# Questions on a nanobody and a leucine-rich repeat protein

The target is a leucine-rich repeat domain-containing protein from Microcoleaceae, and the binder is a nanobody; residues are numbered sequentially along each chain as shown.

Target sequence: MSSLEPEITKTFTCFADWCLHKDSLSKEAKHTIDLLLEIAGTSDCEEADRILSNRTELDLSSNQITDISGLSPLANLTYLYLEDNQITDISGLSTLTNLTYFNLRYNQITDISGLSPFTNLTYLNLNYNQITDISGLSTLTNLTYLNLRDNQITDIGGLSTLTNLIKLILGNR

Starting nanobody, the first working design: QVQLQESGGGLVQPGGSLRLSCAASGSVSSIYRMGWYRQPPGKQREWVATISKDEFIAYADSVKGRFAISRDNAKNTVYLQMNDLKPEDTAVYYCNALARGKKSWGQGTQVTVSS

A model of the two together, with the target as the first chain:
Amino acid sequence: MSSLEPEITKTFTCFADWCLHKDSLSKEAKHTIDLLLEIAGTSDCEEADRILSNRTELDLSSNQITDISGLSPLANLTYLYLEDNQITDISGLSTLTNLTYFNLRYNQITDISGLSPFTNLTYLNLNYNQITDISGLSTLTNLTYLNLRDNQITDIGGLSTLTNLIKLILGNR
Amino acid sequence: QVQLQESGGGLVQPGGSLRLSCAASGSVSSIYRMGWYRQPPGKQREWVATISKDEFIAYADSVKGRFAISRDNAKNTVYLQMNDLKPEDTAVYYCNALARGKKSWGQGTQVTVSS
Repeated sequence: MSSLEPEITKTFTCFADWCLHKDSLSKEAKHTIDLLLEIAGTSDCEEADRILSNRTELDLSSNQITDISGLSPLANLTYLYLEDNQITDISGLSTLTNLTYFNLRYNQITDISGLSPFTNLTYLNLNYNQITDISGLSTLTNLTYLNLRDNQITDIGGLSTLTNLIKLILGNR
Repeated sequence: QVQLQESGGGLVQPGGSLRLSCAASGSVSSIYRMGWYRQPPGKQREWVATISKDEFIAYADSVKGRFAISRDNAKNTVYLQMNDLKPEDTAVYYCNALARGKKSWGQGTQVTVSS
């Protein structure tokens, strides 16, 4: 390394990139990559990439996950289960715009502004998180099911655009 | 802990029907979600259907309109009614259950669709 002035950035564009560099990731990010490899049933990064990239459903619930950035290449997902983990930051998932079903129940999420791109969502479960501001939900006009129970919400004005809701579950505790 | 036992698999002709059962025992009150997966010969296990405690039901595109998942809470049993079966539905079918902190899988039941 001849100079510190150029910014050196890693850019991962597919799951194979994440897989090939997994030993250089944080422990938390590597944990998620290892779980994905287990689901793919192979240690070959290119084969795992093909298998995972073709999936439309993924269940990573109850796996002690904190870092979900390694999911960003899985853009074909339409159903994603991340229940019962330790997730605080969902900004890394902004590429998963094909999601129609997203379950984040039992996590530690406070900021959901990153959900605004998920305009295809029909089902969103945020039960048992630490959310106070739900203004980021206003773009999710296709929602038919929304669970916000057991959060810390103080203002529900952001829900006025959600005219397709069939079931809305609220109630702080 | 939760224990799952599948049944109802077998050999059937194309166009036929089968009903799979998945009986749950043990700590069943903690279950949030149950589902069916299948593993075709030589392929990866793939999702088929899900039924959640909050009554959400979802199906893989390949089975929509032909398969129906249902639940009998009194028997702690989930069913998969499979109609209009096709050779590509041939697989070992697995039931799973999600409870807080733990996933459980059954041992699977073979479904074979052949002429």

Everything below, structures and outcomes alike, is computed by a structure prediction model, and no experiment has tested it.

## Lysine 103 to glycine

True or false: changing lysine 103 to glycine, in CDR3, makes the nanobody a weaker binder of the target?

Prediction: true, and by a large margin. In the working design, Lys103 forms a salt bridge with the target's Asp59, hydrogen-bonds to the backbone of Asp59 and Ser61, and rests against Ser61. Glycine has no side chain to do any of this, and the model no longer settles on a dependable placement for the binder. The likely reason is the loss of both charge and reach. Lys103 stays.

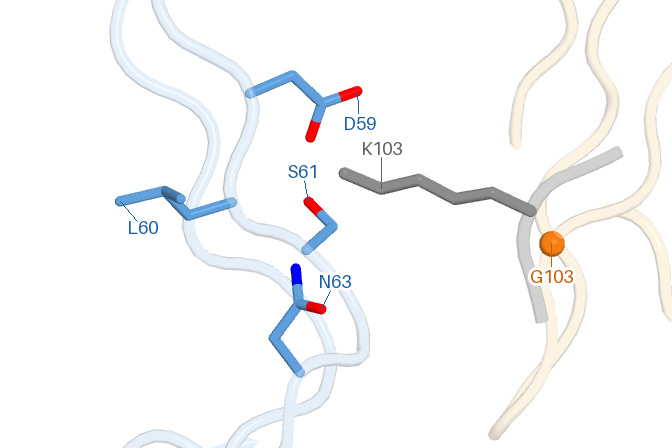
Lysine 103 to glycine, with the old side chain in gray, the new residue in orange and the target's Asp59, Leu60, Ser61 and Asn63 in blue. Throughout, dashed lines are the polar contacts of just the one model drawn; a bond that most other predictions lack is treated as absent in the text.

## Lysine 103 to serine

Briefly: lysine 103 to serine, and binding?

Prediction: impairs it, again by a large margin. The same lysine contacts with Asp59 and Ser61 are at stake. Serine can still hydrogen-bond, but it is short and uncharged, so it cannot replace the salt bridge to Asp59. The model finds no reliable pose here either, which suggests that a small polar group is not enough at this position. The working design is unchanged.

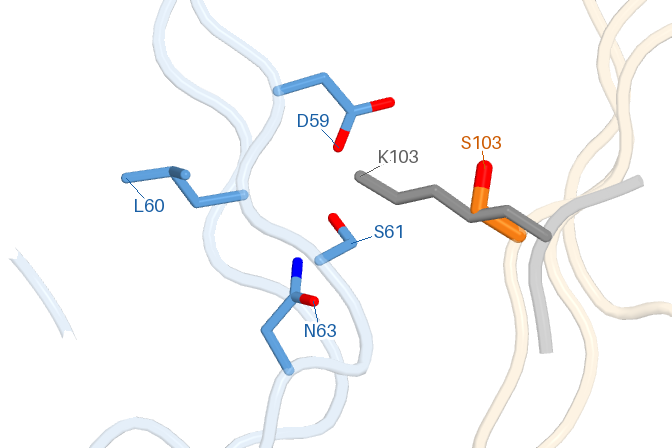
Lysine 103 to serine, shown with the target's Asp59, Leu60, Ser61 and Asn63.

## Tyrosine 32 to aspartate

Is the tyrosine 32 to aspartate variant a weaker or stronger partner for the target?

Prediction: apparently neither. Tyr32, in CDR1, lies against the target's Arg105 and Tyr106. Aspartate gives up that packing but forms a salt bridge with Arg105, as opposite charges would allow. Elsewhere, the binder's Arg100 loses its salt bridge and packing with the target's Asp84. A gain in one place and a loss in another may roughly cancel. The edit is not carried forward.

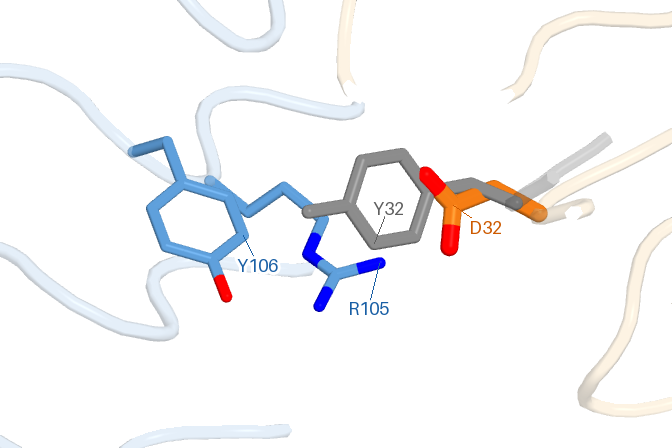
Tyrosine 32 to aspartate, shown with the target's Arg105 and Tyr106.

## Tyrosine 59 to phenylalanine

True or false: tyrosine 59 to phenylalanine makes the nanobody a weaker binder of the target?

Prediction: false; its binding hardly shifts. Tyr59, at the end of CDR2, has only a marginal contact with the target's Tyr79, and phenylalanine has no lasting contact at all. The edit removes one hydroxyl group from a side chain that was doing little at the interface, so a flat result is unsurprising. The working design keeps Tyr59.

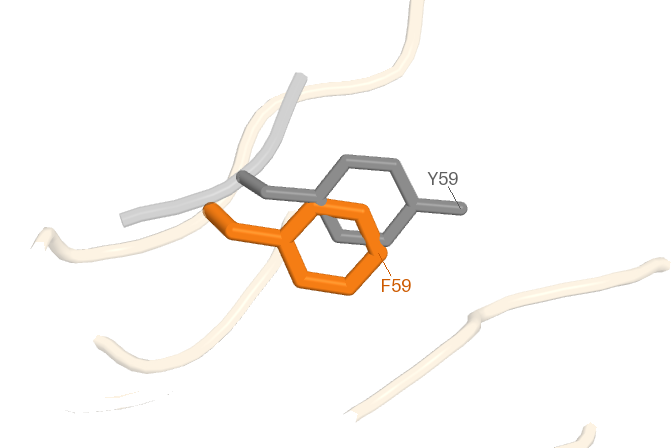
Tyrosine 59 to phenylalanine, with no target residue close enough to be drawn.

## Leucine 98 to glutamine

Briefly: leucine 98 to glutamine, and binding?

Prediction: no real effect. Leu98, in CDR3, packs against the target's Ser61 and Glu83. Glutamine loses that packing and gains a hydrogen bond to Ser62. One plausible reading is an even trade, with polar contact replacing greasy contact beside a polar stretch of the target. The leucine remains in the working design.

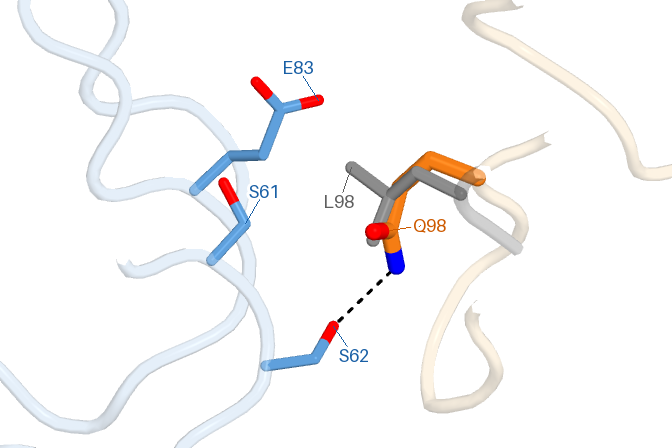
Leucine 98 to glutamine, shown with the target's Ser61, Ser62 and Glu83.

## Aspartate 54 to tyrosine

Is the aspartate 54 to tyrosine variant a weaker or stronger partner for the target?

Prediction: weaker, it appears, and greatly so. Asp54, in CDR2, hydrogen-bonds to two of the target's tyrosines, Tyr123 and Tyr145. With tyrosine in its place, the model cannot place the complex with any assurance. Tyrosine is much bulkier and carries no charge, so it probably does not fit where the small acid did. Asp54 is kept.

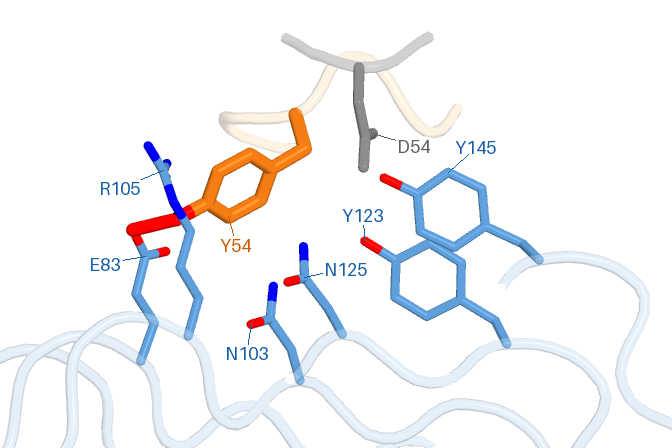
Aspartate 54 to tyrosine, shown with the target's Glu83, Asn103, Arg105, Tyr123, Asn125 and Tyr145.

## Arginine 33 to leucine

True or false: arginine 33 to leucine makes the nanobody a weaker binder of the target?

Prediction: true, and much weaker. Arg33, in CDR1, forms salt bridges with two acidic target residues, Asp59 and Glu83, and also packs on Tyr81. Leucine can offer greasy contact but no positive charge, which would leave both acids without their partner. No trustworthy pose comes out of the model. The working design keeps its arginine.

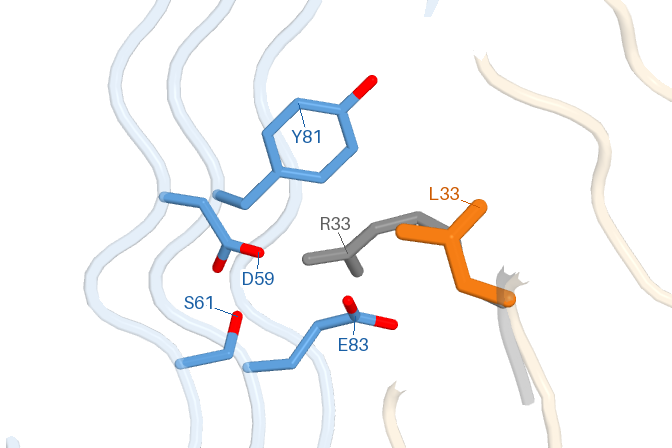
Arginine 33 to leucine, the variant laid onto the earlier design's pose, shown with the target's Asp59, Ser61, Tyr81 and Glu83.

## Glycine 101 to asparagine

Briefly: glycine 101 to asparagine, and binding?

Prediction: no clear effect. Gly101, in CDR3, meets the target through its own backbone, which hydrogen-bonds to Ser62 and Asp84. In the variant, the backbone of Asn101 keeps the bond to Asp84 and loses the one to Ser62, while the new side chain adds no listed contact. Since the backbone does the work, the side chain may matter little. The glycine stays.

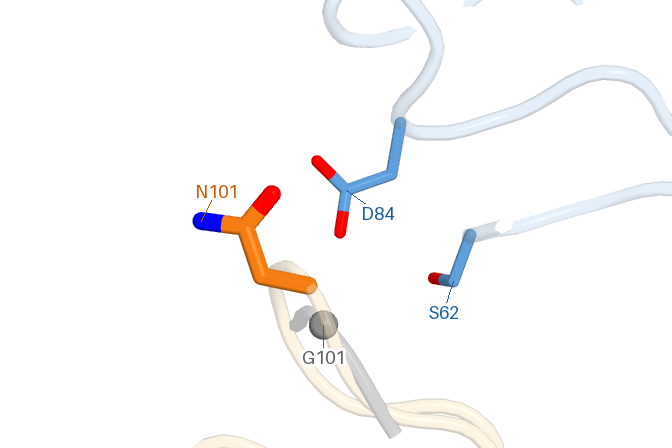
Glycine 101 to asparagine, shown with the target's Ser62 and Asp84.

## Leucine 98 to tyrosine

Is the leucine 98 to tyrosine variant a weaker or stronger partner for the target?

Prediction: stronger, it appears, by a plain margin. Leu98 packs on the target's Ser61 and Glu83. Tyr98 keeps the packing on Ser61, drops the contact with Glu83 and adds a hydrogen bond to Ser62. Glutamine made that same bond but lost the packing, and left predicted binding level. Tyrosine may do better because it can pack and hydrogen-bond at once. This edit is carried forward, and the working design now has Tyr98.

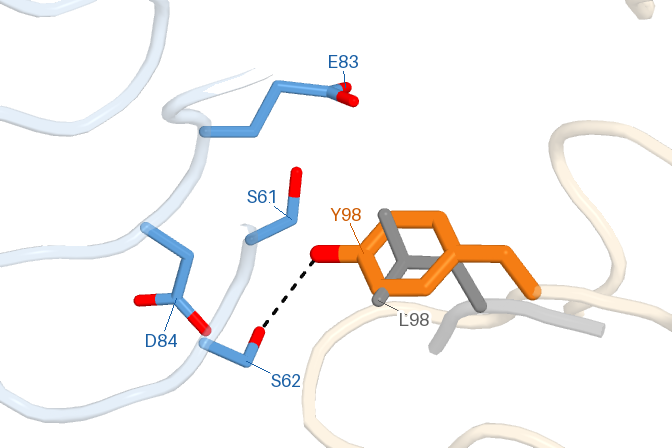
Leucine 98 to tyrosine, shown with the target's Ser61, Ser62, Glu83 and Asp84.

## Phenylalanine 56 to valine

True or false: phenylalanine 56 to valine makes the nanobody a weaker binder of the target?

Prediction: true, by a large margin. Phe56, in CDR2, packs on the target's Tyr79 and Tyr101. Valine loses Tyr79 and touches Tyr101, Tyr123 and Tyr145 instead. Nearby, Asp54 loses its hydrogen bond to and packing on Tyr123, and Lys103 loses its hydrogen bond to the backbone of Asp59. Valine is smaller and has no ring, so it probably fills the space among these tyrosines poorly. Phe56 stays.

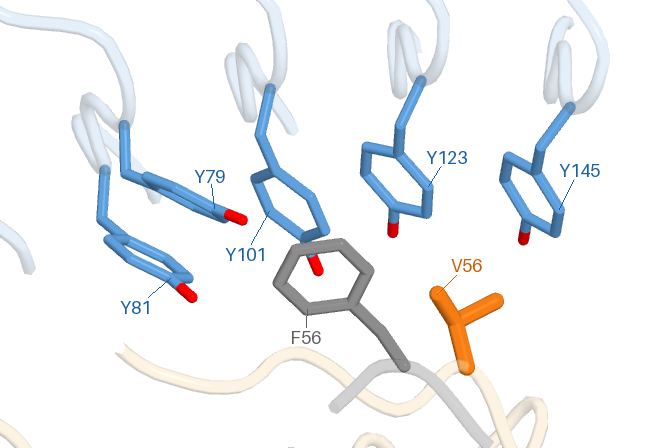
Phenylalanine 56 to valine, shown with the target's Tyr79, Tyr81, Tyr101, Tyr123 and Tyr145.

## Phenylalanine 56 to isoleucine

Briefly: phenylalanine 56 to isoleucine, and binding?

Prediction: impairs it severely. The contacts at risk are again those with the target's Tyr79 and Tyr101. Isoleucine is greasy and larger than valine, yet the model arrives at no convincing pose. That hints that greasiness alone does not suffice here and that the flat aromatic ring matters. The working design does not change.

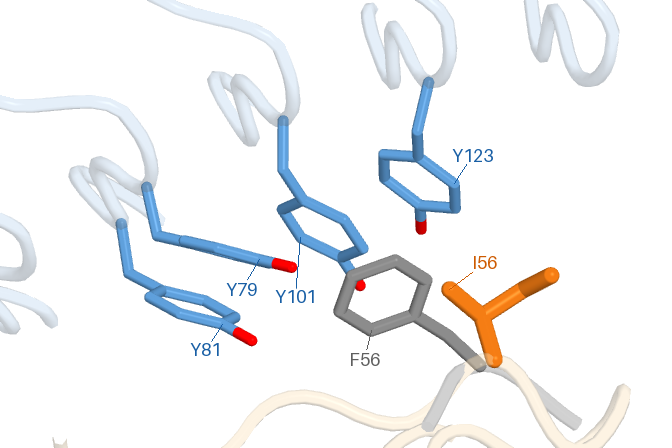
Phenylalanine 56 to isoleucine, shown with the target's Tyr79, Tyr81, Tyr101 and Tyr123.

## Phenylalanine 56 to asparagine

Is the phenylalanine 56 to asparagine variant a weaker or stronger partner for the target?

Prediction: weaker, it appears, and again by a lot. Asparagine is polar and has no ring, so it is poorly suited to replace phenylalanine's packing on the target's Tyr79 and Tyr101. The binder's placement becomes uncertain in the model. Phe56 is retained.

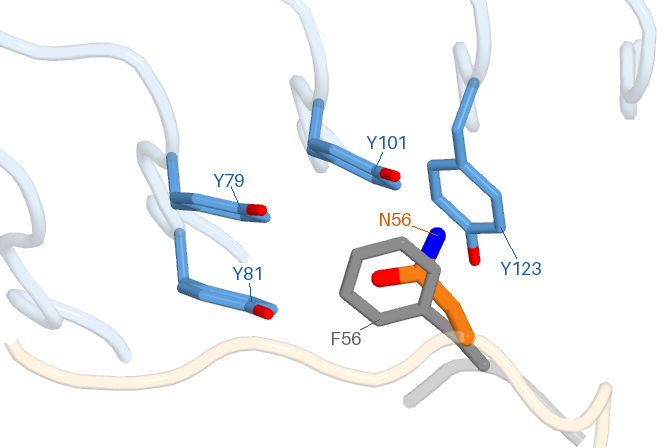
Phenylalanine 56 to asparagine, shown with the target's Tyr79, Tyr81, Tyr101 and Tyr123.

## Lysine 103 to tyrosine

True or false: lysine 103 to tyrosine makes the nanobody a weaker binder of the target?

Prediction: false; it becomes a much stronger one. Lys103 has a salt bridge with the target's Asp59 and a hydrogen bond to that residue's backbone. Tyr103 gives up the salt bridge, keeps the backbone bond, packs on Ile39 and Asp59, and hydrogen-bonds to Arg55.

The whole pose shifts as well. The binder's Tyr32 leaves Arg105 for Ser61, Ser62 and Glu83, while Asp54 loses its contacts with Tyr123. Tyrosine's mix of ring and hydroxyl probably helps, but the local contacts cannot be separated from the shift. The edit is carried forward, so the working design now has Tyr98 and Tyr103.

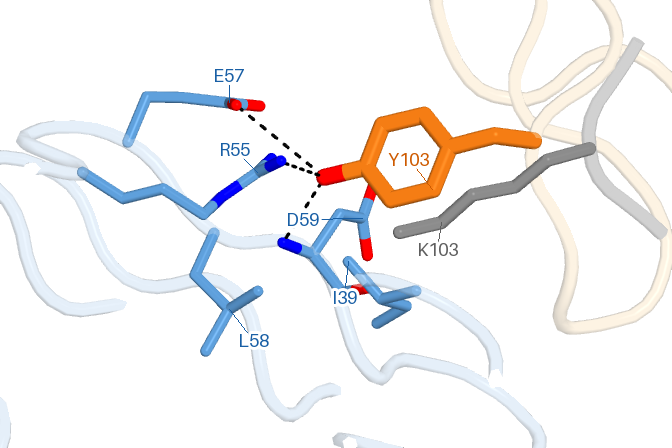
Lysine 103 to tyrosine, the old binder laid onto the new pose, shown with the target's Ile39, Arg55, Glu57, Leu58 and Asp59.

## Phenylalanine 56 to tyrosine

Briefly: phenylalanine 56 to tyrosine, and binding?

Prediction: impairs it, by a large margin. Phe56 now packs on the target's Tyr79, Tyr101 and Tyr123. Tyrosine keeps the last two and loses Tyr79. The ring is still there, so the added hydroxyl may be unwelcome in this greasy contact, though one lost contact does not fully explain so large a drop. The phenylalanine stays.

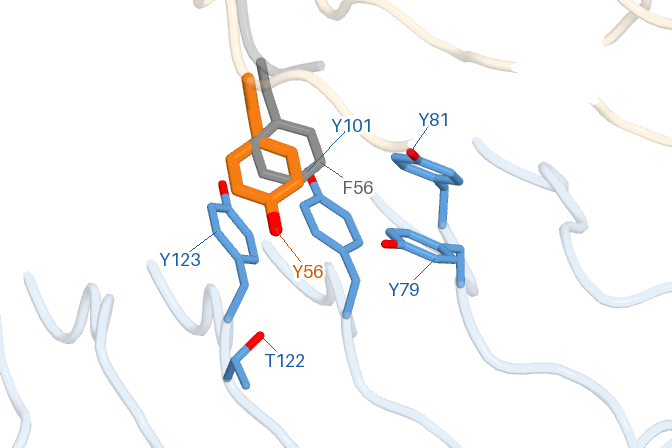
Phenylalanine 56 to tyrosine, shown with the target's Tyr79, Tyr81, Tyr101, Thr122 and Tyr123.

## Tyrosine 98 to leucine

Is the tyrosine 98 to leucine variant, which restores the starting residue, a weaker or stronger partner for the target?

Prediction: weaker, it appears, and by far. In the shifted pose, Tyr98 hydrogen-bonds to the backbone of the target's Asp59 and Ser61 and to Asn63, and packs on Asp59, Leu60 and Ser61. Leucine cannot make side-chain hydrogen bonds, and the model loses its grip on the pose. Leucine served in the starting design, so the need for tyrosine seems greater beside Tyr103. Tyr98 stays.

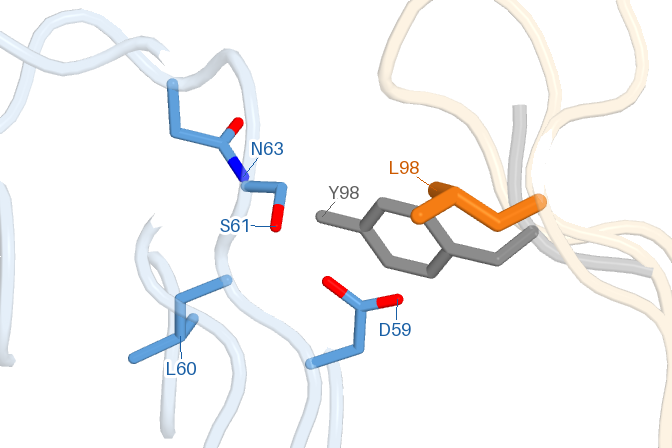
Tyrosine 98 to leucine, the variant laid onto the earlier design's pose, shown with the target's Asp59, Leu60, Ser61 and Asn63.

## Tyrosine 32 to lysine

True or false: tyrosine 32 to lysine makes the nanobody a weaker binder of the target?

Prediction: false; it becomes a stronger one, by a plain margin. Tyr32 packs on the target's Ser61 and Glu83 and hydrogen-bonds to Ser62 and Asp84. Lys32 keeps only the packing on Ser61, so its own contacts do not explain the gain. Elsewhere, the binder's Lys102 gains a salt bridge with the target's Glu38, which may contribute. The edit is carried forward.

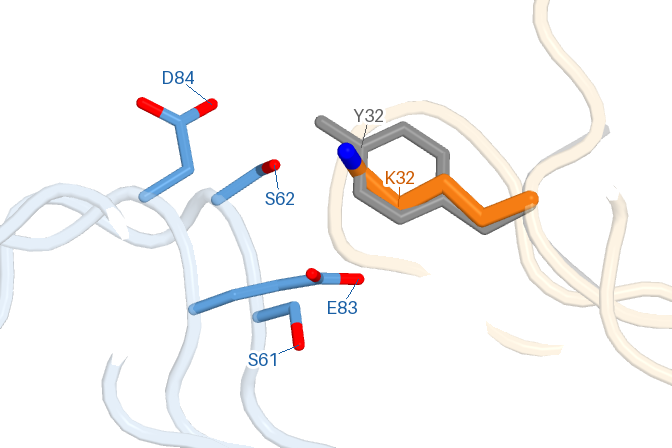
Tyrosine 32 to lysine, shown with the target's Ser61, Ser62, Glu83 and Asp84.

## The final design

Which design is the best overall?

Prediction: the last one, carrying leucine 98 to tyrosine, lysine 103 to tyrosine and tyrosine 32 to lysine. It is expected to bind far better than the starting nanobody.

Final nanobody sequence: QVQLQESGGGLVQPGGSLRLSCAASGSVSSIKRMGWYRQPPGKQREWVATISKDEFIAYADSVKGRFAISRDNAKNTVYLQMNDLKPEDTAVYYCNAYARGKYSWGQGTQVTVSS

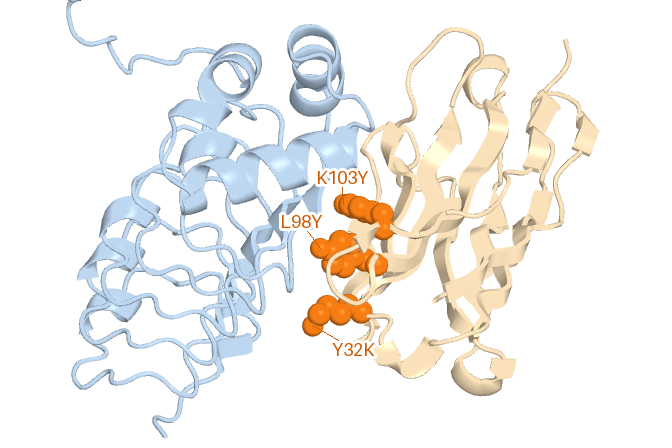
The whole final complex, with the target in pale blue, the binder in pale orange and the side chains that differ from the start as orange spheres.

## What this target wants from a binder

Which positions carry the interface, and what does each need?

The predictions favor phenylalanine at position 56, set against the target's Tyr79, Tyr101 and Tyr123. Valine, isoleucine, asparagine and even tyrosine all fare far worse there. They also favor a positive charge at position 33, facing Asp59 and Glu83, although leucine is the only substitute tried.

In CDR3, they favor tyrosine at 98 and 103, around Asp59, Ser61 and Arg55. At 103, lysine is workable, tyrosine is better in a shifted pose, and glycine and serine are too small. At 98, leucine and glutamine are tolerated before that shift, but leucine is not afterwards.

What is less settled? Position 32 accepts aspartate at no clear cost in the first pose and gains from lysine in the later one, for reasons its own contacts leave open. Asp54 should not become tyrosine in the early pose, yet its bond to Tyr123 is later lost without harm to predicted binding. Positions 59 and 101 appear forgiving of the single edit tried at each.

What should be avoided? Above all, the predictions warn against shrinking the side chain at 103, removing the charge at 33 or replacing the phenylalanine at 56.